The target was an HTH marR-type domain-containing protein.

Target sequence: MNDVDASIEKAITKFQIVMLYLNKEIIEMVNESSLTNLLSREQIEAMRIIQTKGQVTINELAGLQNIFKTAASKRIGKLEEMGYVQRAYSNNKRIKLVQLSLEGETFLKQATATMTESVKNRLGDQFSLEEIEDFVNQLERIDEAFRKSK

Starting minibinder sequence: SKLRALVLFIILMAIDLGYSYAYLAAADDDDDEDEREERREAAASLQRRKQAYEILFLIRLREALQ

Predicted structure:
Amino acid sequence: MNDVDASIEKAITKFQIVMLYLNKEIIEMVNESSLTNLLSREQIEAMRIIQTKGQVTINELAGLQNIFKTAASKRIGKLEEMGYVQRAYSNNKRIKLVQLSLEGETFLKQATATMTESVKNRLGDQFSLEEIEDFVNQLERIDEAFRKSK
Amino acid sequence: SKLRALVLFIILMAIDLGYSYAYLAAADDDDDEDEREERREAAASLQRRKQAYEILFLIRLREALQ
């Protein structure tokens, strides 16, 4: 094995270990948060899509998340049970149109604030406040872009 | 600098994966089938993203070393 190959293998190993350690830190940070209900990344993404568009149909959500309509319907149903999503008025009663509830908007605001504060707390010793705030803004833009995907 | 950009990229990946790990660790025995299905989808997504992030790390590392 030459020196380049050994260095690459060492870098991969270091990356995996660093990621494991950082993941543990993030798990602890989320567990310390005051959020009453954890949602999956995919459920939060669905709520962000609805927030950005104002209202969506089940078919639109399914297309944007690249999932089957039945999976999108189940996800929306669970979010309705949690009180975060509600049915919106539609001229065509056969089309289920949904929007965020007030509780859903509040949850997204709290989740964003919690993540932002957690990132600031973890990075404050190594980065300036300005760098951390820019990083957080980049994360918010990246998260939104992933949900749009097109 | 390229190194600071790489560090911030690593932190972005860690936040994405770490949240998913926290969500999966919060599983409850009382969860219904829809909640279990959502968790299975989240676990599959997590595994795909782990693999993708290793590849992206290598690409970004190679760029930073040039």

All structures here were computed rather than measured, so every effect on binding is a prediction.

## Trial 1

The binder received L to T at position 12, Y to N at position 19 and L to M at position 61. L12 had rested against target F135, and L61 had grazed target A11. Y19 had contacted target L38, L39 and I44, hydrogen bonding to the L39 backbone.

The modelled interface deteriorated, and the starting design remained the running best. The variant could not be placed reliably, so lost hydrophobic packing was only a possible explanation.

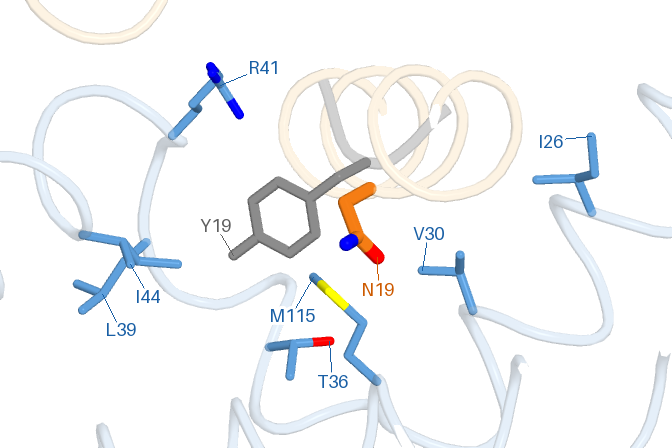
Y to N at position 19, with the old side chain gray, the new one orange and target residues, including L39 and I44, blue. In every panel, a dashed line is a polar contact in that particular model; only those that persist from model to model count as bonds in the text.

## Trial 2

This trial combined I to F at position 11, Y to E at position 23, E to W at position 38 and R to Q at position 49. On the target, I11 had touched L123, Y23 had covered L38 through S40, and R49 had met R41. E38 had contacted target Q43, hydrogen bonded to target S40 and formed a salt bridge with target R75.

A large deterioration of the modelled interface followed. No dependable binding arrangement emerged, and no single mutation could be blamed.

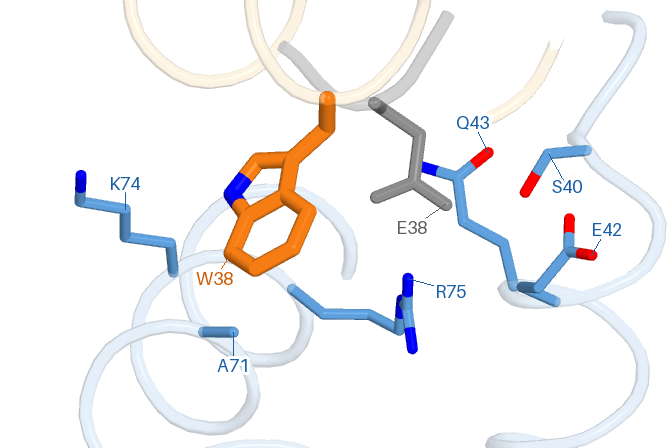
E to W at position 38, overlaid on the earlier design's pose, near target S40, Q43 and R75.

## Trial 3

The mutations were K to S at position 2, I to W at position 15, A to S at position 42 and R to M at position 60. I15, in the first helix, had contacted target I26 and V119. A42, in the second, had brushed target S40 and E42. K2 and R60 had no lasting contacts.

The modelled interface improved, making this the running best. W15 kept the old contacts, reached target V30 and M115, and hydrogen bonded to target S118, while S42 hydrogen bonded to target E42. The large indole, with its polar NH, plausibly suited a hydrophobic patch containing a serine, although its contribution was not isolated.

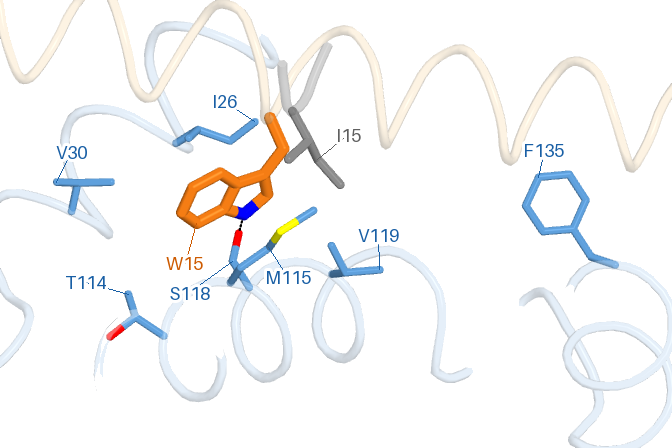
I to W at position 15, among target I26, V30, M115, S118 and V119.

## Trial 4

Next came D to M at position 32, E to Q at position 35 and E to Y at position 38. D32, in the binder's loop, and nearby E35 had formed salt bridges with target K78, as E38 had with target R75.

The modelled interface deteriorated sharply. M32 and Q35 made no steady contacts, while Y38 lay against target K78 and hydrogen bonded to the target's K74 backbone. Those contacts probably could not replace charge pairing with this basic helix.

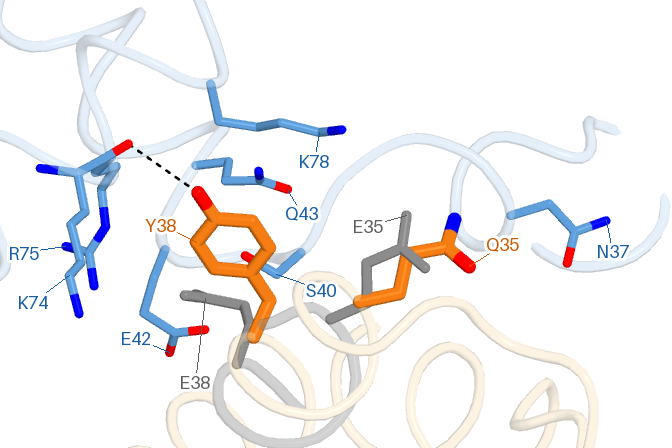
E to Y at position 38 and E to Q at position 35, near target K74, R75 and K78.

## Trial 5

This variant carried L to E at position 8, Y to F at position 21 and E to I at position 54. L8 had nestled among target L123, F127 and F135, and Y21 against target N23 and I27. E54 had touched target F15 and hydrogen bonded to target Q16.

The result was a severe deterioration of the modelled interface, with no trustworthy placement. Putting a charge among hydrophobic side chains may have contributed.

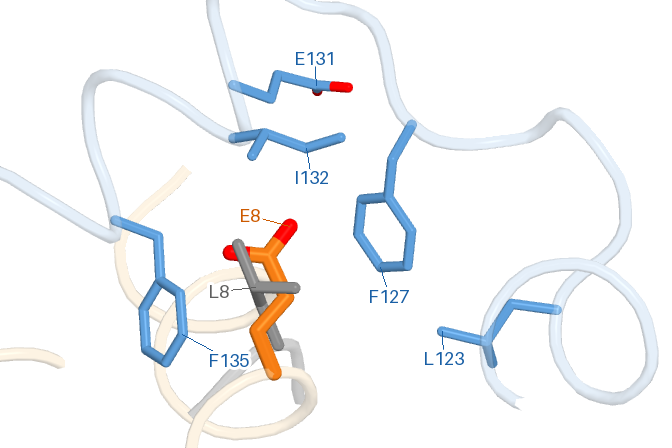
L to E at position 8, beside target L123, F127 and F135.

## Trial 6

The mutations were R to I at position 4, L to D at position 8, A to R at position 26 and E to T at position 38. R4 had touched target F127, paired with target E131 and hydrogen bonded to the target's Q126 backbone. L8 had occupied its hydrophobic patch, E38 had engaged target S40 and R75, and A26 had no steady partner.

The modelled interface deteriorated. R26 gained hydrogen bonds to target N31 and the V30 backbone, but I4 lost contact, D8 kept only target F135, and T38 scarcely reached the target. Lost packing and salt bridges apparently outweighed the gains.

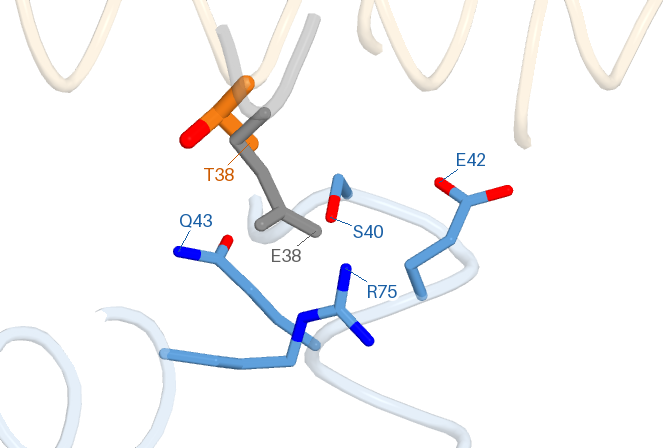
E to T at position 38, near target S40, Q43 and R75.

## Trial 7

Here R to E at position 4 accompanied R to A at position 49 and E to I at position 54. R4 had paired with target E131, R49 with target E42, and E54 had contacted target F15 and Q16.

Together they made the modelled interface deteriorate. E4 faced the like charge of target E131, A49 only grazed target R41, and I54 lay against target I12 and F15. Losing the salt bridges was a likely cost, despite new hydrogen bonds from binder S20 and S45 to target R41.

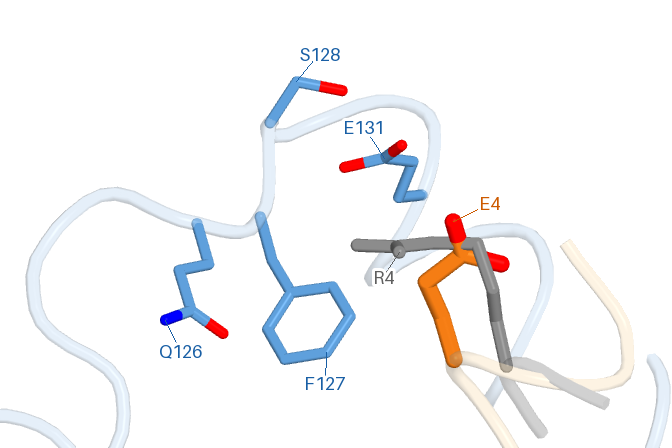
R to E at position 4, beside target Q126, F127 and E131.

## Trial 8

This trial made I to L at position 11, W to F at position 15, D to Y at position 16 and L to A at position 58. I11 had contacted target R122 and L123, W15 the patch around target S118, and L58 target I12. D16 had formed a salt bridge with target R41.

The modelled interface deteriorated greatly, leaving the binder's position uncertain. F15 could not supply the indole's hydrogen bond, nor Y16 the salt bridge, and either loss might have mattered.

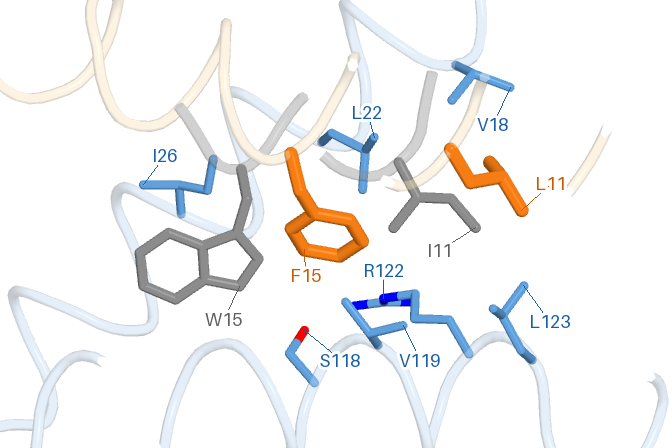
W to F at position 15 and I to L at position 11, near target S118, V119, R122 and L123.

## Trial 9

The binder received L to W at position 8, L to M at position 12 and Y to N at position 23. L8 had touched target L123, F127 and F135, L12 target V119 and F135, and Y23 target L39 and S40.

Deterioration of the modelled interface was large, and no reliable arrangement emerged. Crowding by W8 or loss of the Y23 ring were possible causes.

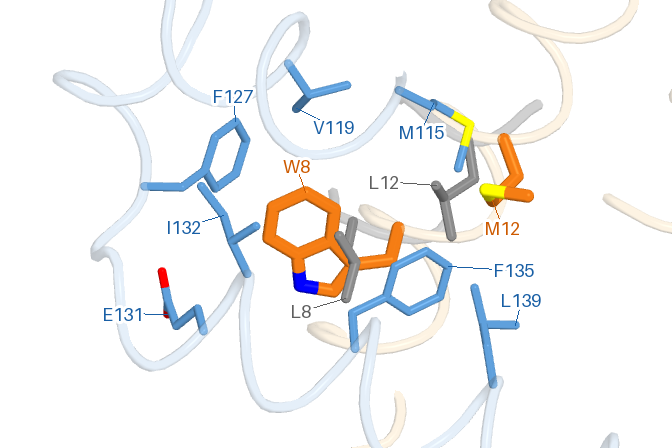
L to W at position 8 and L to M at position 12, near target V119, F127 and F135.

## Trial 10

The sole mutation was E to R at position 38. The glutamate had engaged target S40, Q43 and R75, while lying close to the like-charged target E42.

The modelled interface deteriorated. R38 left those partners and lay against the positive target K78, which lost its salt bridge to binder D32. This suggested that the basic neighbours governed the preferred charge here.

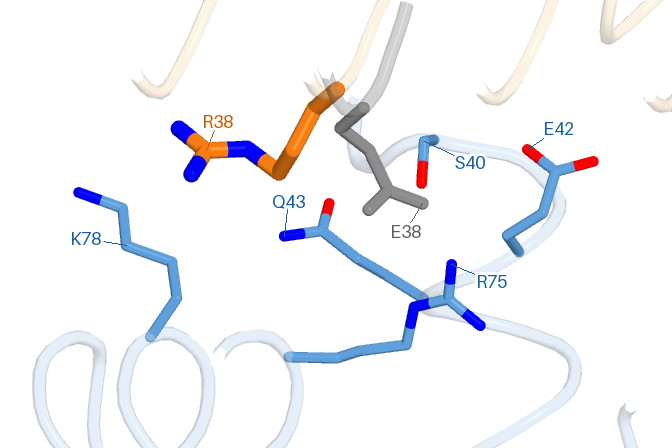
E to R at position 38, near target E42, R75 and K78.

## Trial 11

V to L at position 7 altered a first-helix residue that had leaned on target F127.

The modelled interface was essentially unchanged, and the mutation was not kept. Leucine touched the same ring, so its extra carbon seemed to add little.

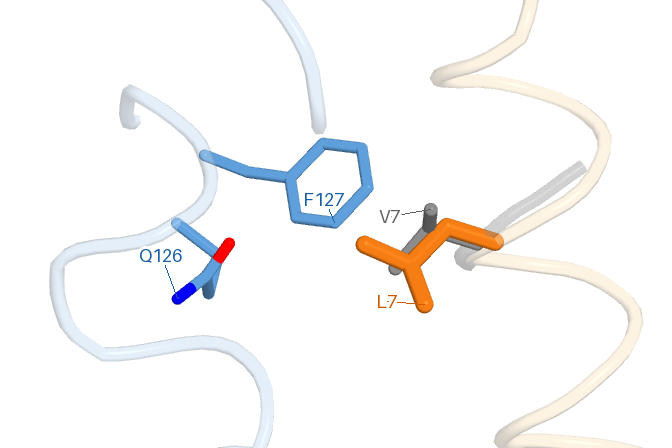
V to L at position 7, beside target Q126 and F127.

## Trial 12

L to K at position 8 replaced the leucine lying among target L123, F127 and F135.

On its own, this made the modelled interface deteriorate. K8 retained only target F135, and binder W15 lost target V119. The patch probably preferred a compact nonpolar side chain, consistent with the variants carrying E, D or W here.

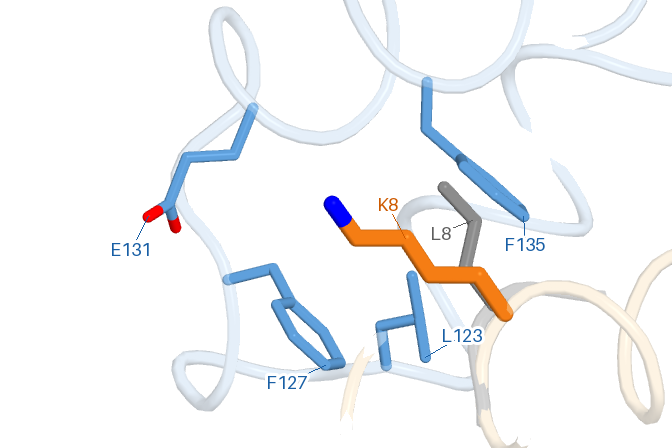
L to K at position 8, among target L123, F127 and F135.

## Trial 13

This variant combined D to S at position 16, S to V at position 42 and L to E at position 61. D16 had paired with target R41, S42 had hydrogen bonded to target E42, and L61 had skimmed target A11.

The modelled interface deteriorated heavily. The binder could not be positioned with confidence, though removing the partners of adjacent target charges offered a plausible reason.

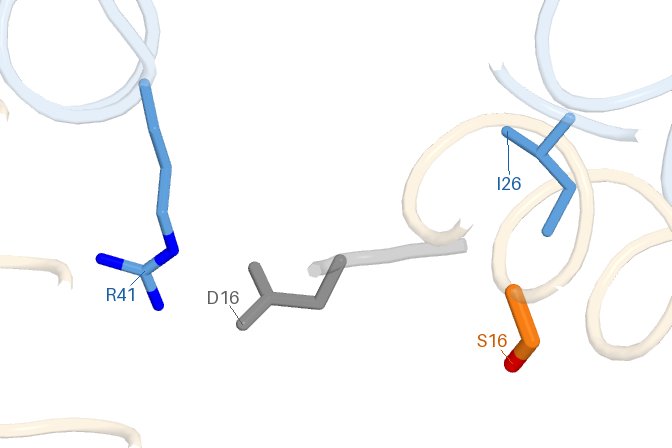
D to S at position 16, overlaid on the earlier design's pose, with target I26 and R41.

## Trial 14

V to E at position 7 again replaced the valine resting on target F127.

The modelled interface improved, and this became the running best. E7 still touched F127, while binder L8 gained target I132 and binder I11 gained target F127. The helix may have settled more snugly, but the contacts did not explain why glutamate helped.

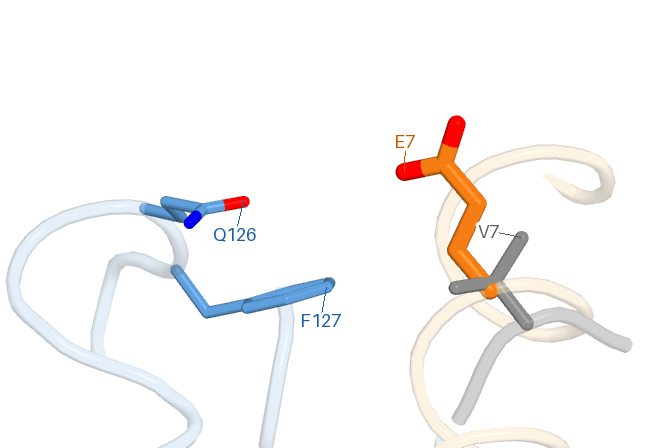
V to E at position 7, beside target Q126 and F127.

## Trial 15

The mutations were A to R at position 22, E to H at position 38, E to R at position 41 and E to S at position 54. On the target, A22 had touched I27, E38 had paired with R75, E41 had brushed I67, A71 and R75, and E54 had hydrogen bonded to Q16.

The modelled interface suffered a large deterioration. R22 hydrogen bonded to the target's V30 backbone, R41 grazed target A71, and S54 met target F15. H38 kept target S40 and Q43, but the salt bridges from positions 32 and 38 disappeared. A less acidic binder probably matched the target's basic helix poorly.

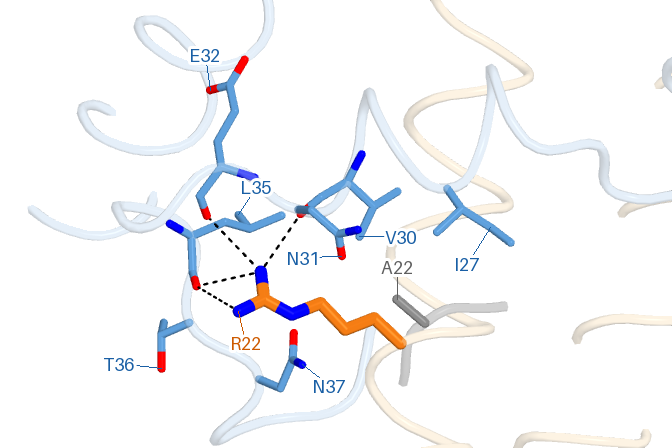
A to R at position 22, near target I27, V30 and N37.

## Trial 16

This trial made A to S at position 5, L to F at position 12 and I to V at position 55. A5 had touched target F135, L12 target V119 and F135, and I55 nothing consistently.

An improvement in the modelled interface made this the running best. S5 added a hydrogen bond to target Q138, F12 kept the leucine's partners, and V55 remained uninvolved. Binder Y19 and E63 gained hydrogen bonds to the target's L35 backbone and Q138, respectively. Aromatic packing and these polar contacts may both have helped.

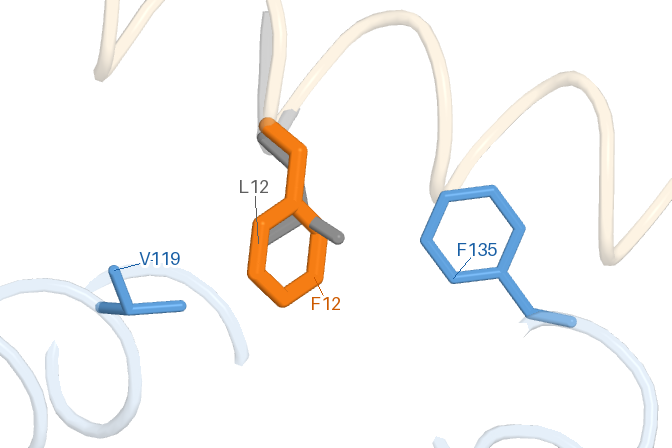
L to F at position 12, beside target V119 and F135.

## Trial 17

M to F at position 60 changed a second-helix residue that by then lay against target F135 and Q138.

The modelled interface held about level, so M60 stayed. F60 additionally reached target L139 and I142, but losses elsewhere, including binder E63's hydrogen bond to target Q138, may have cancelled the gain.

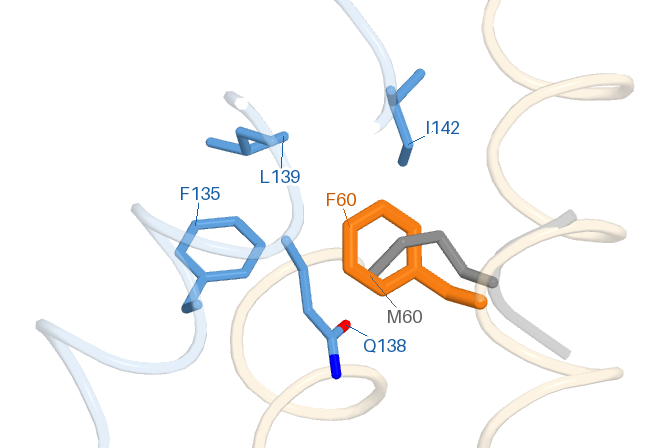
M to F at position 60, among target F135, Q138, L139 and I142.

## Trial 18

The binder received S to Y at position 5, W to V at position 15 and D to A at position 34. S5 had hydrogen bonded to target Q138, W15 had spanned target M29, V30, M115, S118 and V119, and D34 had sat near the like-charged target E81.

The modelled interface deteriorated. Y5 and V15 lacked their predecessors' hydrogen bonds, and V15 no longer reached target M29 or V30. These losses probably exceeded any relief of repulsion by A34.

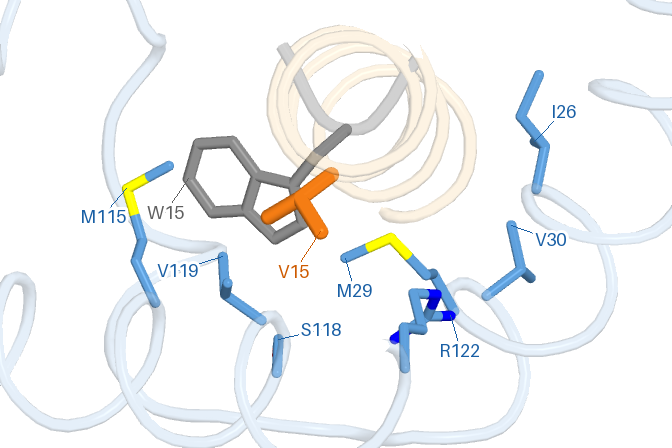
W to V at position 15, near target M29, V30, M115 and S118.

## What the predictions favored

The overall best came from trial 16 and also carried the mutations of trials 3 and 14. Its modelled interface was confidently predicted and had improved greatly over the start.

Final sequence: SSLRSLELFIIFMAWDLGYSYAYLAAADDDDDEDEREERRESAASLQRRKQAYEVLFLIMLREALQ

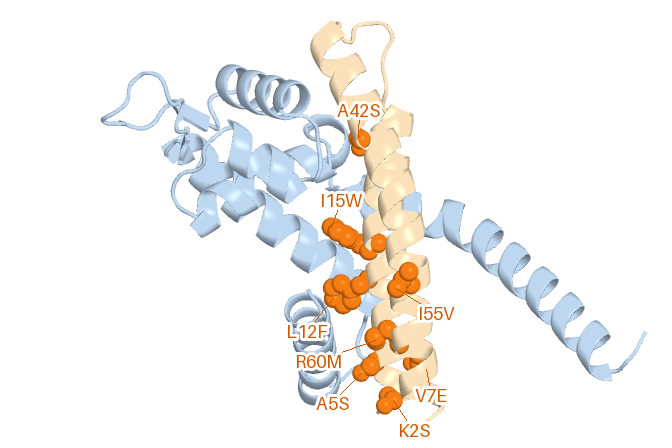
The final complex, with the target pale blue, the binder pale orange and side chains differing from the start as orange spheres.

The predictions favored a hydrophobic face on the binder's first helix: leucine at position 8 and isoleucine at 11 against target L123 and F127, and phenylalanine at 12 against target V119 and F135. Tryptophan at 15 and tyrosine at 19 combined broad packing with hydrogen bonds. Glutamate was preferred at 7, and serines at 5 and 42 offered small polar partners to target Q138 and E42.

They also favored complementary charges: arginine at position 4 for target E131, aspartate at 16 for target R41, and acids at 32, 35 and 38 for target K78 and R75. Single mutations supported the choices at 7, 8 and 38, while the rest were inferred from contacts and combined mutations. The changes to avoid, on these predictions, were a charge at position 8, smaller side chains at 15 or 19, and removal or reversal of the paired charges, especially at 38.